# Editing a nanobody against a bacterial polyketide cyclase

Target, a bacterial polyketide cyclase: MTWPALHITRSVDADVASVVAVAGDPARLPEWAAGVSSGIRLEGGRWLSDSPMGAIEIAFTGPRELGILDHDVTLPDGTVVRNPLRVLPNGGGSEVVFTLFRRPGATDVSFAEDAALVAEDLDRLAALVARG

Starting nanobody: EVQVVESGGGLVQPGGSLRLSCAASGFTFTTFDYYMGWYRQAPGNQHERVAIIMSDGSTEYPDSVKGRFTISRDNAKNTGYLQMNSLKSEDTAVYYCAALKLHPWAKAYWGQGTQVTVSS

Computed backbone of the complex, before any changes:
């Protein structure tokens, strides 16, 4: 069984290595990822961001140098949200692709809200790395 | 504008009850994607988490309020609640609602706070 997918994309006027240097660095997530804007810290080998509900762990799960920025977000109750995120060559620049899956039980409205938040984050990332 | 706004605070005598409300605007709660919680801060103290309701509907409370406070949510009204019973003077604080959207990076939304004062 597969879930509906939405590929949210953003063309970036910077090469893959430049985008990965920013988007693949956990310490820099607060500069562009709105959900981490309160900060992130390295503690015991784990990257943690505080939330009202407790600490949230963010872990990259693939070879970032190849533009594979897939990551797990582990919530305080142990729920794991996996986010596929890729940086692809696109001519003289890059294409950033975030794949959002619509899980069973999600509404059309909540899915659209998630997609809009992703698009906003990618816009900030593009602005941050462009001609930077 | 995306925000959560608290209401229902006020002055109450010891042993009384209040129900706080947390209205979301600019986005919708769903039972699937959002956690919600209540915090309080008394003068000179750090924030204390007083209630959490999780995505699966389970709840957690610290011992200081367990049995007296009940968190709930009504997704049709886009509103969360904190029912506070058997109030004590030590419950006097500013109460804050927080909501956590699970995707993409678990973004938090905080309210401005509502004052609860428990005194004779």
């Amino acid at each position: 069984m597969t879930w509906p997918a939405l590929h949210i994309t953003r063309s970036v006027d910077a090469d893959v290595a430049s985008v990965v240097a920013v988007a693949g660095d956990p310490a820099r997530l607060p500069e562009w990822a709105a959900g981490v804007s309160s900060g992130i810290r390295l503690e015991g080998g784990r990257w943690l961001s505080d939330s009202p509900m407790g600490a949230i762990e963010i872990a990259f799960t693939g070879p970032r140098e190849l533009g594979i920025l897939d990551h797990d977000v582990t919530l305080p109750d142990g729920t794991v949200v996996r986010n596929p995120l890729r940086v692809l060559p696109n001519g003289g620049g890059s294409e950033v692709v975030f794949t959002l899956f619509r899980r069973p039980g999600a509404t059309d409205v909540s899915f659209a809200e998630d997609a809009a938040l992703v698009a906003e984050d990618l816009d900030r990332l593009a602005a941050l790395v462009a001609r930077g | 504008e995306v925000q959560v706004v608290e209401s229902g605070g006020g002055l109450v005598q010891p042993g009384g009850s209040l129900r706080l409300s947390c209205a979301a605007s600019g986005f919708t709660f769903t039972t699937f994607d959002y956690y919600m919680g209540w915090y309080r801060q008394a003068p000179g103290n750090q924030h204390e988490r007083v209630a959490i309701i999780m995505s699966d509907g389970s709840t957690e409370y610290p011992d200081s309020v367990k049995g007296r406070f009940t968190i709930s949510r009504d997704n049709a009204k886009n509103t969360g609640y904190l029912q506070m019973n058997s109030l004590k003077s030590e419950d006097t604080a500013v109460y804050y609602c927080a909501a956590l959207k699970l995707h993409p990076w678990a973004k938090a939304y905080w309210g401005q706070g509502t004052q609860v004062t428990v005194s004779s």

The site combined a hydrophobic cavity, lined by target Val36, Ile58 and Phe98, with a loop carrying target Pro52 and Met53. Target Asp77, Glu113 and Asp114 added negative charge. In the starting model, the nanobody's CDR3 reached into the cavity while CDR1, CDR2 and the framework met the surrounding surface.

All structures and effects on binding came from computational prediction, and none was measured. Numbering runs sequentially along each chain, without an antibody scheme, and residues belong to the nanobody unless marked as the target's.

## Step 1: Lys107→Leu/Ala108→Val

Against the starting baseline, Lys107→Leu/Ala108→Val roughly tied on predicted affinity. In CDR3, Leu107 kept target Gly35 and added target Ala34 and Leu117, while Val108 reached target Ser51 as well as Pro52. The extra packing brought no evident benefit, and neither edit was kept.

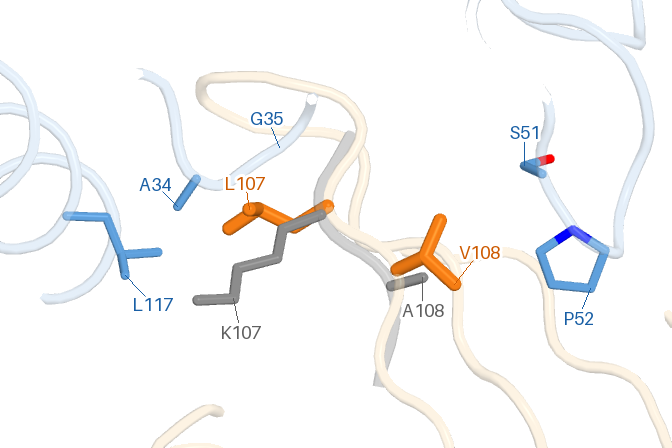
Lys107→Leu/Ala108→Val near target Gly35, Pro52 and Leu117, with old side chains gray, new ones orange and target residues blue. Here and below, any dashes link polar atoms that lie close in one sampled model; some don't hold up in repeat predictions, and the text doesn't count them.

## Step 2: Tyr35→Arg/Ala106→Leu

The takeaway for Tyr35→Arg/Ala106→Leu was that predicted binding improved greatly. In CDR1, Arg35 replaced tyrosine's hydrogen bond to target Asp77 with a salt bridge, retaining contact with target Met53 and Thr79. In CDR3, Ala106 had touched target Ile56, whereas Leu106 lay against target Ser51, Pro52 and Met53.

The nanobody also shifted, bringing Asp33 and His103 against target Arg103. Charge pairing and fuller loop coverage could both have helped. The pair became the baseline.

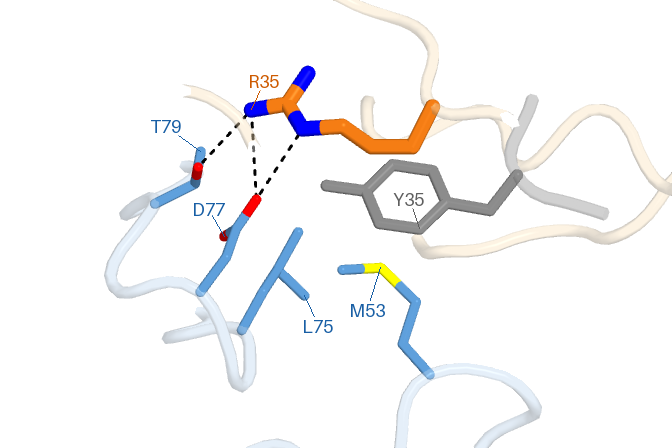
Tyr35→Arg beside target Met53, Leu75, Asp77 and Thr79.

## Step 3: Pro104→Lys/Tyr109→Arg

The predicted binding outlook for Pro104→Lys/Tyr109→Arg was negative. Both CDR3 edits formed salt bridges, Lys104 with target Asp121 and Arg109 with target Glu113. However, proline's packing against target Leu100 and Asp114 disappeared, as did tyrosine's against target Glu113. The bridges may not have repaid the cost of putting charge near hydrophobic surface. The baseline stood.

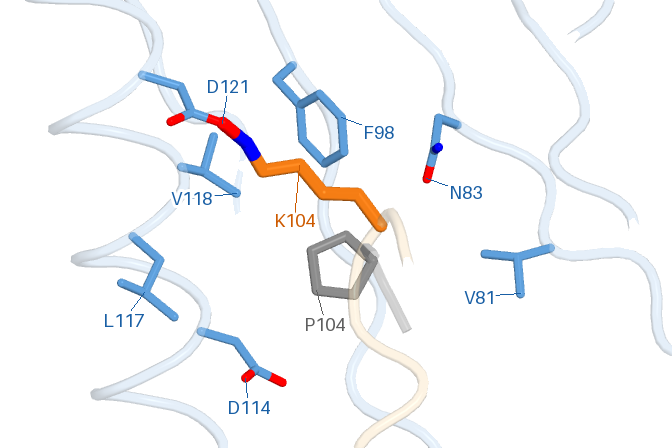
Pro104→Lys among target Asn83, Phe98, Val118 and Asp121.

## Step 4: Thr31→Ser

After Thr31→Ser, the nanobody was predicted to bind more loosely. This CDR1 position lost a methyl group but still touched target Gly105. Nearby, Phe32 gained a backbone hydrogen bond to target Pro104, while Asp33 came close to target Asp114. Repulsion between those acids was a possible cost, and threonine stayed.

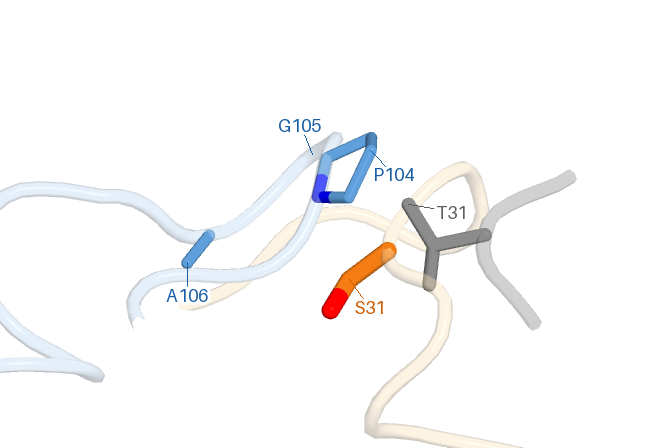
Thr31→Ser next to target Pro104, Gly105 and Ala106.

## Step 5: Arg35→Lys/Leu106→Asp

Against the baseline, Arg35→Lys/Leu106→Asp lost heavily on predicted affinity and was dropped. The nanobody could not be placed reliably, so there were no new contacts to interpret. Aspartate plausibly suited target Pro52 and Met53 poorly, and lysine may not have reproduced arginine's bonds to target Asp77 and Thr79.

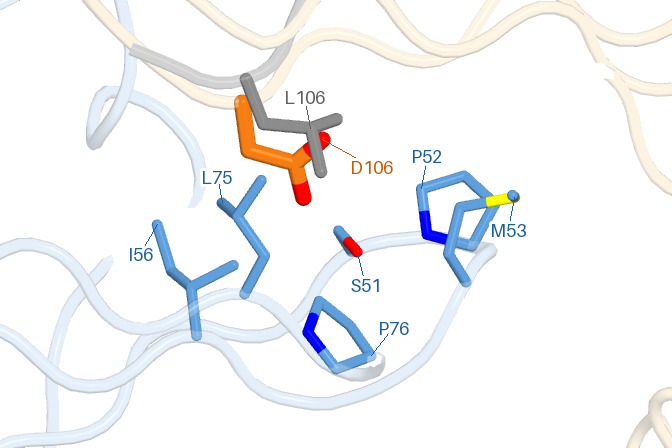
Leu106→Asp with target Ser51, Pro52, Met53 and Ile56.

## Step 6: Arg35→Tyr

For Arg35→Tyr, the takeaway was a sharp deterioration in modelled binding. The restored tyrosine still met target Met53 and hydrogen-bonded to target Thr79, but the salt bridge to target Asp77 was gone. Because Leu106 remained, this reversion isolated arginine's value and pointed to charge pairing as the reason. Arg35 was retained.

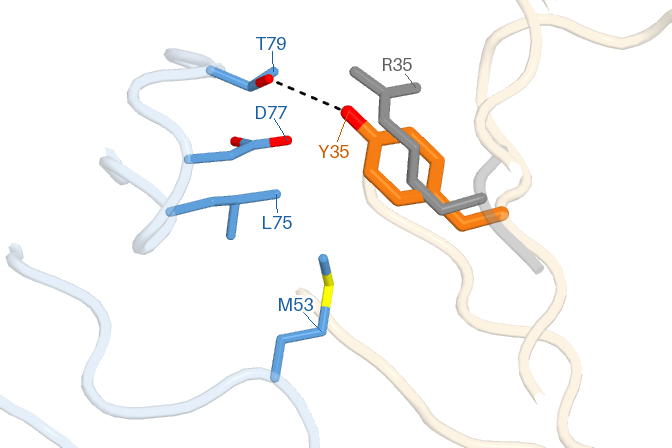
Arg35→Tyr facing target Met53, Asp77 and Thr79.

## Step 7: Leu102→His

Leu102→His had an unfavorable computed binding outlook. In CDR3, leucine had rested on target Leu75, and histidine touched both that residue and target Met53. A polar ring was probably a poorer partner for these hydrophobic side chains, despite the added contact. The edit was set aside.

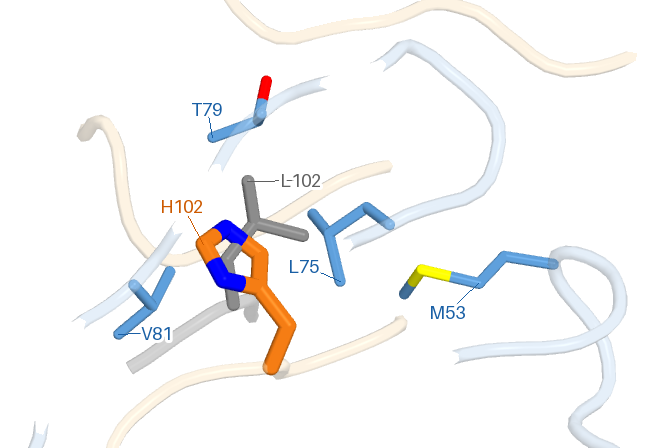
Leu102→His near target Met53, Leu75 and Val81.

## Step 8: Lys107→Leu

After Lys107→Leu alone, the nanobody was expected to bind much more loosely, so lysine stayed. Lys107 had lain along target Leu117, whereas leucine met target Gly35 in a shifted pose, and Pro104 lost target Leu100. The same edit had been tolerated alongside Val108 in step 1, suggesting that its cost depended on neighboring residues and the pose.

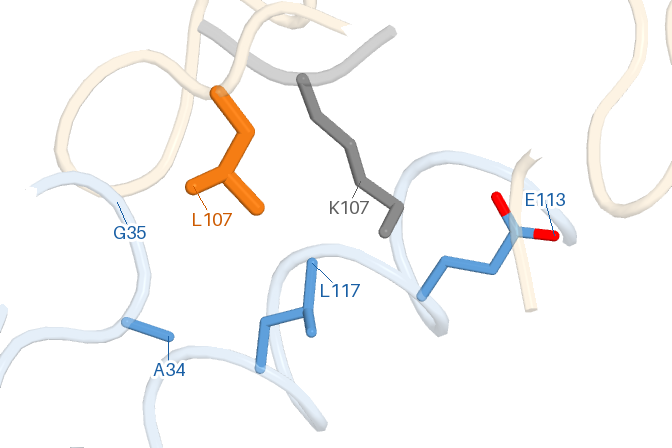
Lys107→Leu with target Gly35, Glu113 and Leu117.

## Step 9: Leu102→Met

The Leu102→Met variant lost to the baseline on predicted affinity and was discarded. Like histidine, methionine kept target Leu75 and added target Met53. Since methionine is hydrophobic, polarity could not explain both results. The position may instead have preferred a compact, branched side chain.

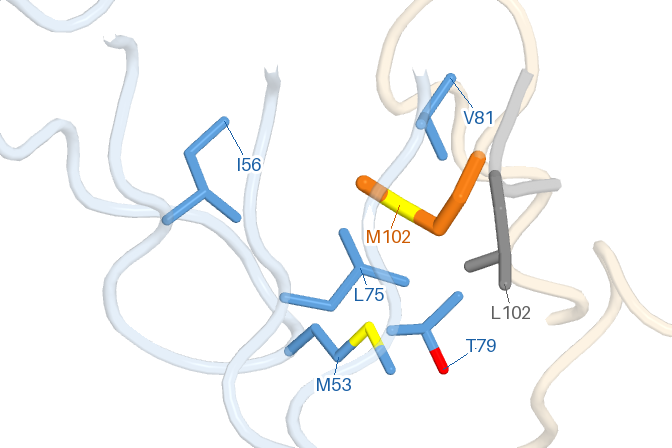
Leu102→Met among target Met53, Ile56 and Leu75.

## Step 10: His103→Gly/Lys107→Val

The takeaway for His103→Gly/Lys107→Val was that computed binding deteriorated severely. His103 had packed against target Val81 and Arg103, but glycine only grazed target Val81 and Asp114. Val107 likewise just brushed target Gly35 and Leu117. The nanobody moved, and Asp33 lost its salt bridge to target Arg103. Shrinking both CDR3 side chains probably removed support for the pose, and neither edit was kept.

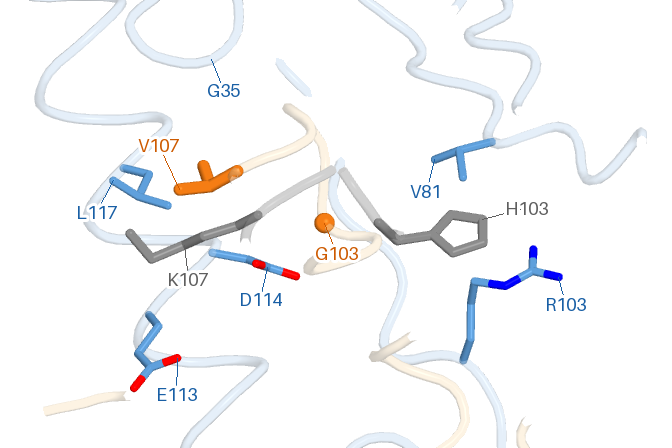
His103→Gly/Lys107→Val near target Gly35, Val81, Arg103 and Leu117.

## Step 11: Arg35→Lys/Ile52→Ala

The modelled binding outlook for Arg35→Lys/Ile52→Ala was strongly negative, leaving the baseline unchanged. Arg35 and CDR2's Ile52 had both leaned on target Met53, and the variant gave no trustworthy arrangement of the complex. As in step 5, this cast doubt on lysine as a substitute for arginine, although the accompanying edit could have been responsible.

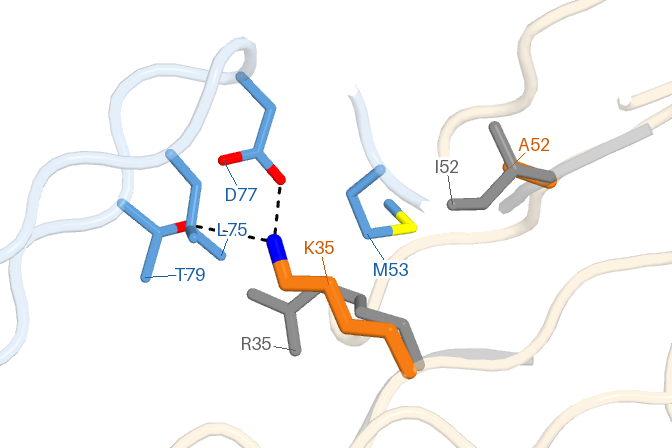
Arg35→Lys/Ile52→Ala with target Met53, Asp77 and Thr79.

## Step 12: Pro104→Ile

After Pro104→Ile, predicted binding was looser. Isoleucine preserved the backbone hydrogen bond to target Asn83 and the packing against target Phe98, but exchanged target Leu100 and Asp114 for Val118. Neighboring His103 lost target Val81 and Arg103, as it had in step 3. Proline's rigid ring may have held this stretch of CDR3 in shape, and it was retained.

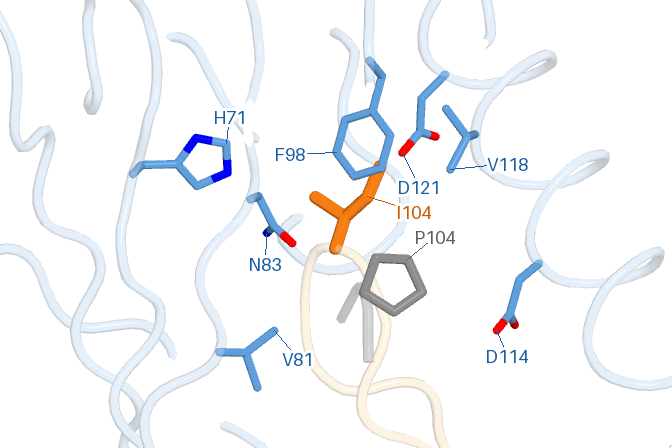
Pro104→Ile beside target Asn83, Phe98 and Val118.

## Step 13: His103→Tyr

Against the baseline, His103→Tyr won on predicted affinity. Tyrosine kept target Val81 and Arg103, added packing against target Leu100, and hydrogen-bonded to the backbone of target Phe101. The longer aromatic side chain seemed to fill the space while bringing its hydroxyl to a polar partner. This variant became the baseline.

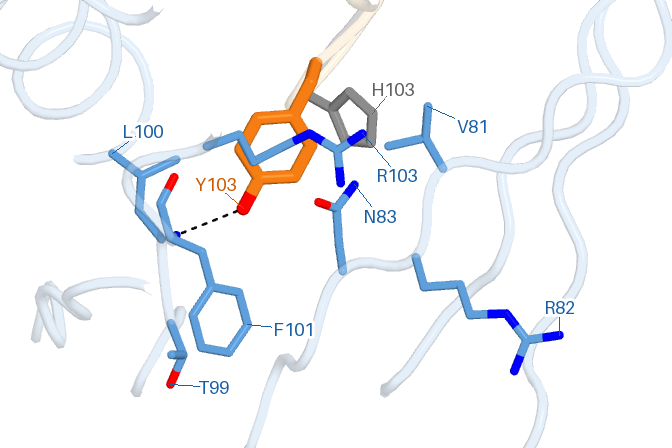
His103→Tyr among target Val81, Leu100, Phe101 and Arg103.

## Step 14: Met54→Arg/Lys101→Ser

For Met54→Arg/Lys101→Ser, the takeaway was a large decline in predicted binding. In CDR2, Arg54 added a salt bridge to target Asp77, which methionine had simply touched. In CDR3, Ser101 reduced the salt bridge with target Asp114 to a hydrogen bond, and Tyr103 and Pro104 also lost contacts. Another bridge to an acid already paired with Arg35 may have been poor compensation for loosening CDR3. Both edits were dropped.

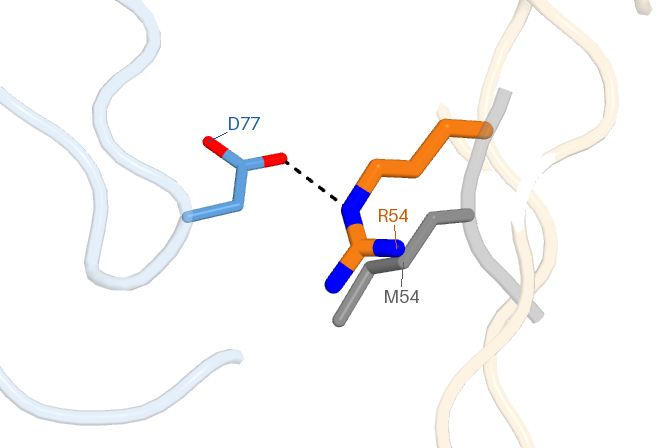
Met54→Arg beside target Asp77.

## Step 15: Leu102→Ala/Lys107→Tyr

Leu102→Ala/Lys107→Tyr had a very poor predicted binding outlook. Ala102 still touched target Leu75, while Tyr107 packed more widely than lysine and hydrogen-bonded to target Asp121 and the backbone of target Leu117. However, the nanobody repositioned, breaking Asp33's salt bridge to target Arg103 and Arg49's hydrogen bond to target Met53. Losses elsewhere apparently outweighed the local gains, and the baseline stood.

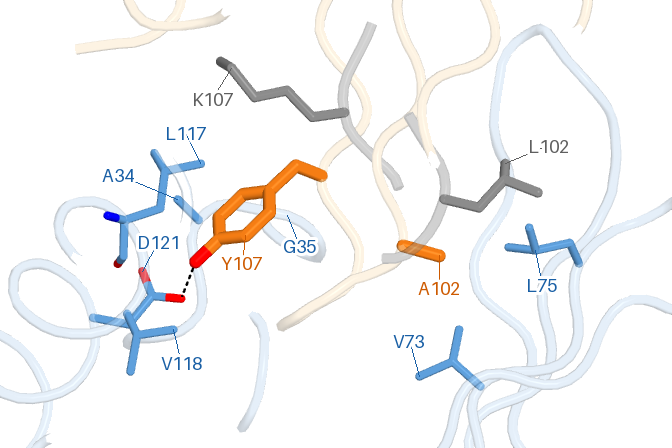
Leu102→Ala/Lys107→Tyr with target Leu75, Leu117 and Asp121.

## Step 16: Met54→Phe/Leu102→Val

After Met54→Phe/Leu102→Val, the nanobody was predicted to bind tighter. Phe54 kept target Asp77 and also reached target Met53, while the smaller Val102 maintained contact with target Leu75. Aromatic packing against methionine and a compact branched residue were both plausible benefits, but neither edit was tested alone. Both entered the baseline.

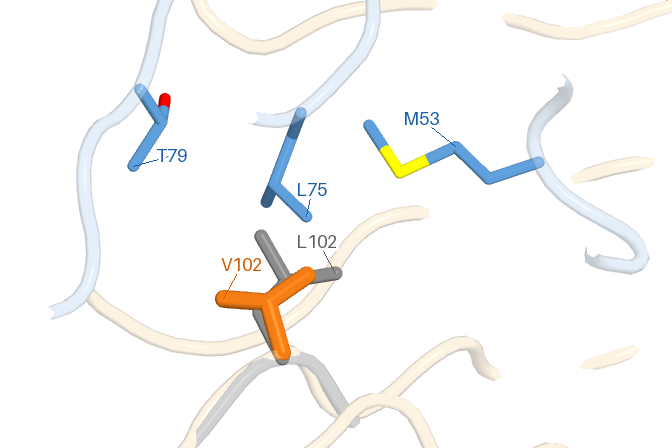
Leu102→Val near target Met53, Leu75 and Thr79.

## Step 17: Thr31→Ser/Asp56→Ser

Against the baseline, Thr31→Ser/Asp56→Ser lost on computed affinity and was not kept. Ser31 still met target Gly105, and CDR2 position 56 had no consistent target contact with either side chain. Gly26 and Phe32 gained backbone hydrogen bonds, but Asp33 lost packing against target Arg103, and Leu106 against target Met53. The result echoed step 4, although the edited residues' own contacts did not explain it.

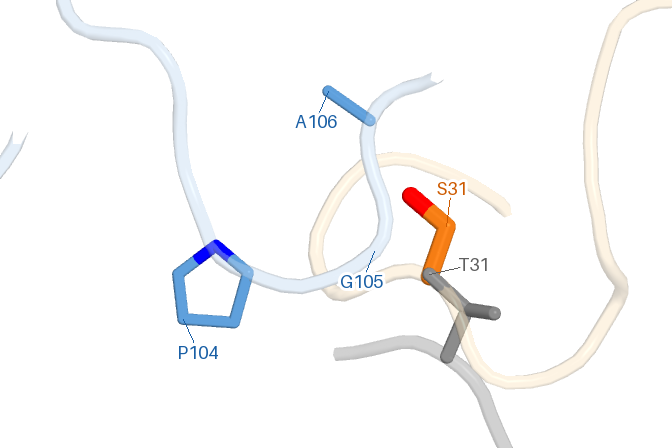
Thr31→Ser alongside target Pro104, Gly105 and Ala106.

## The resulting design

The best design was the baseline from step 16, carrying Tyr35→Arg/Met54→Phe/Leu102→Val/His103→Tyr/Ala106→Leu. Its predicted binding was far better than that of the start, and its interface was modelled with confidence.

Final nanobody: EVQVVESGGGLVQPGGSLRLSCAASGFTFTTFDYRMGWYRQAPGNQHERVAIIFSDGSTEYPDSVKGRFTISRDNAKNTGYLQMNSLKSEDTAVYYCAALKVYPWLKAYWGQGTQVTVSS

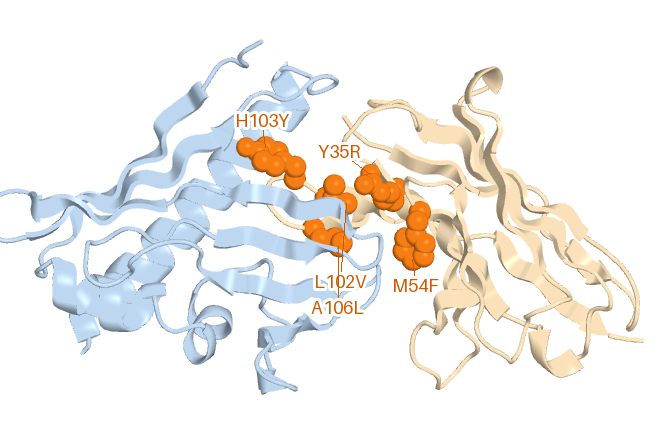
The final complex, with the target pale blue, the nanobody pale orange and side chains that differ from the start as orange spheres.

## What this target wants from a binder

The predictions favored a closely fitted, largely hydrophobic CDR3. Tyr103 supplied an aromatic ring and a hydrogen bond to the target backbone, Pro104 sat against target Phe98, and the unedited Trp105 occupied the cavity by target Val36 and Ile58. A branched aliphatic residue at 102 suited target Leu75. Ile52, Phe54, Leu100 and Leu106 surrounded target Met53 with nonpolar surface, though their separate contributions were not established.

Around that core, the favored designs paired Arg35 with target Asp77, Lys101 with target Asp114, and Asp33 with target Arg103, with the clearest evidence for Arg35. Single edits also supported keeping Thr31 and, once Arg35 and Leu106 were present, Lys107.

The predictions argued against histidine or methionine at 102 and against replacing Pro104. On the weaker evidence of paired edits, they also disfavored an acid at 106, glycine at 103 and serine at 101. New contacts tended not to pay when they came at the expense of established packing and salt bridges.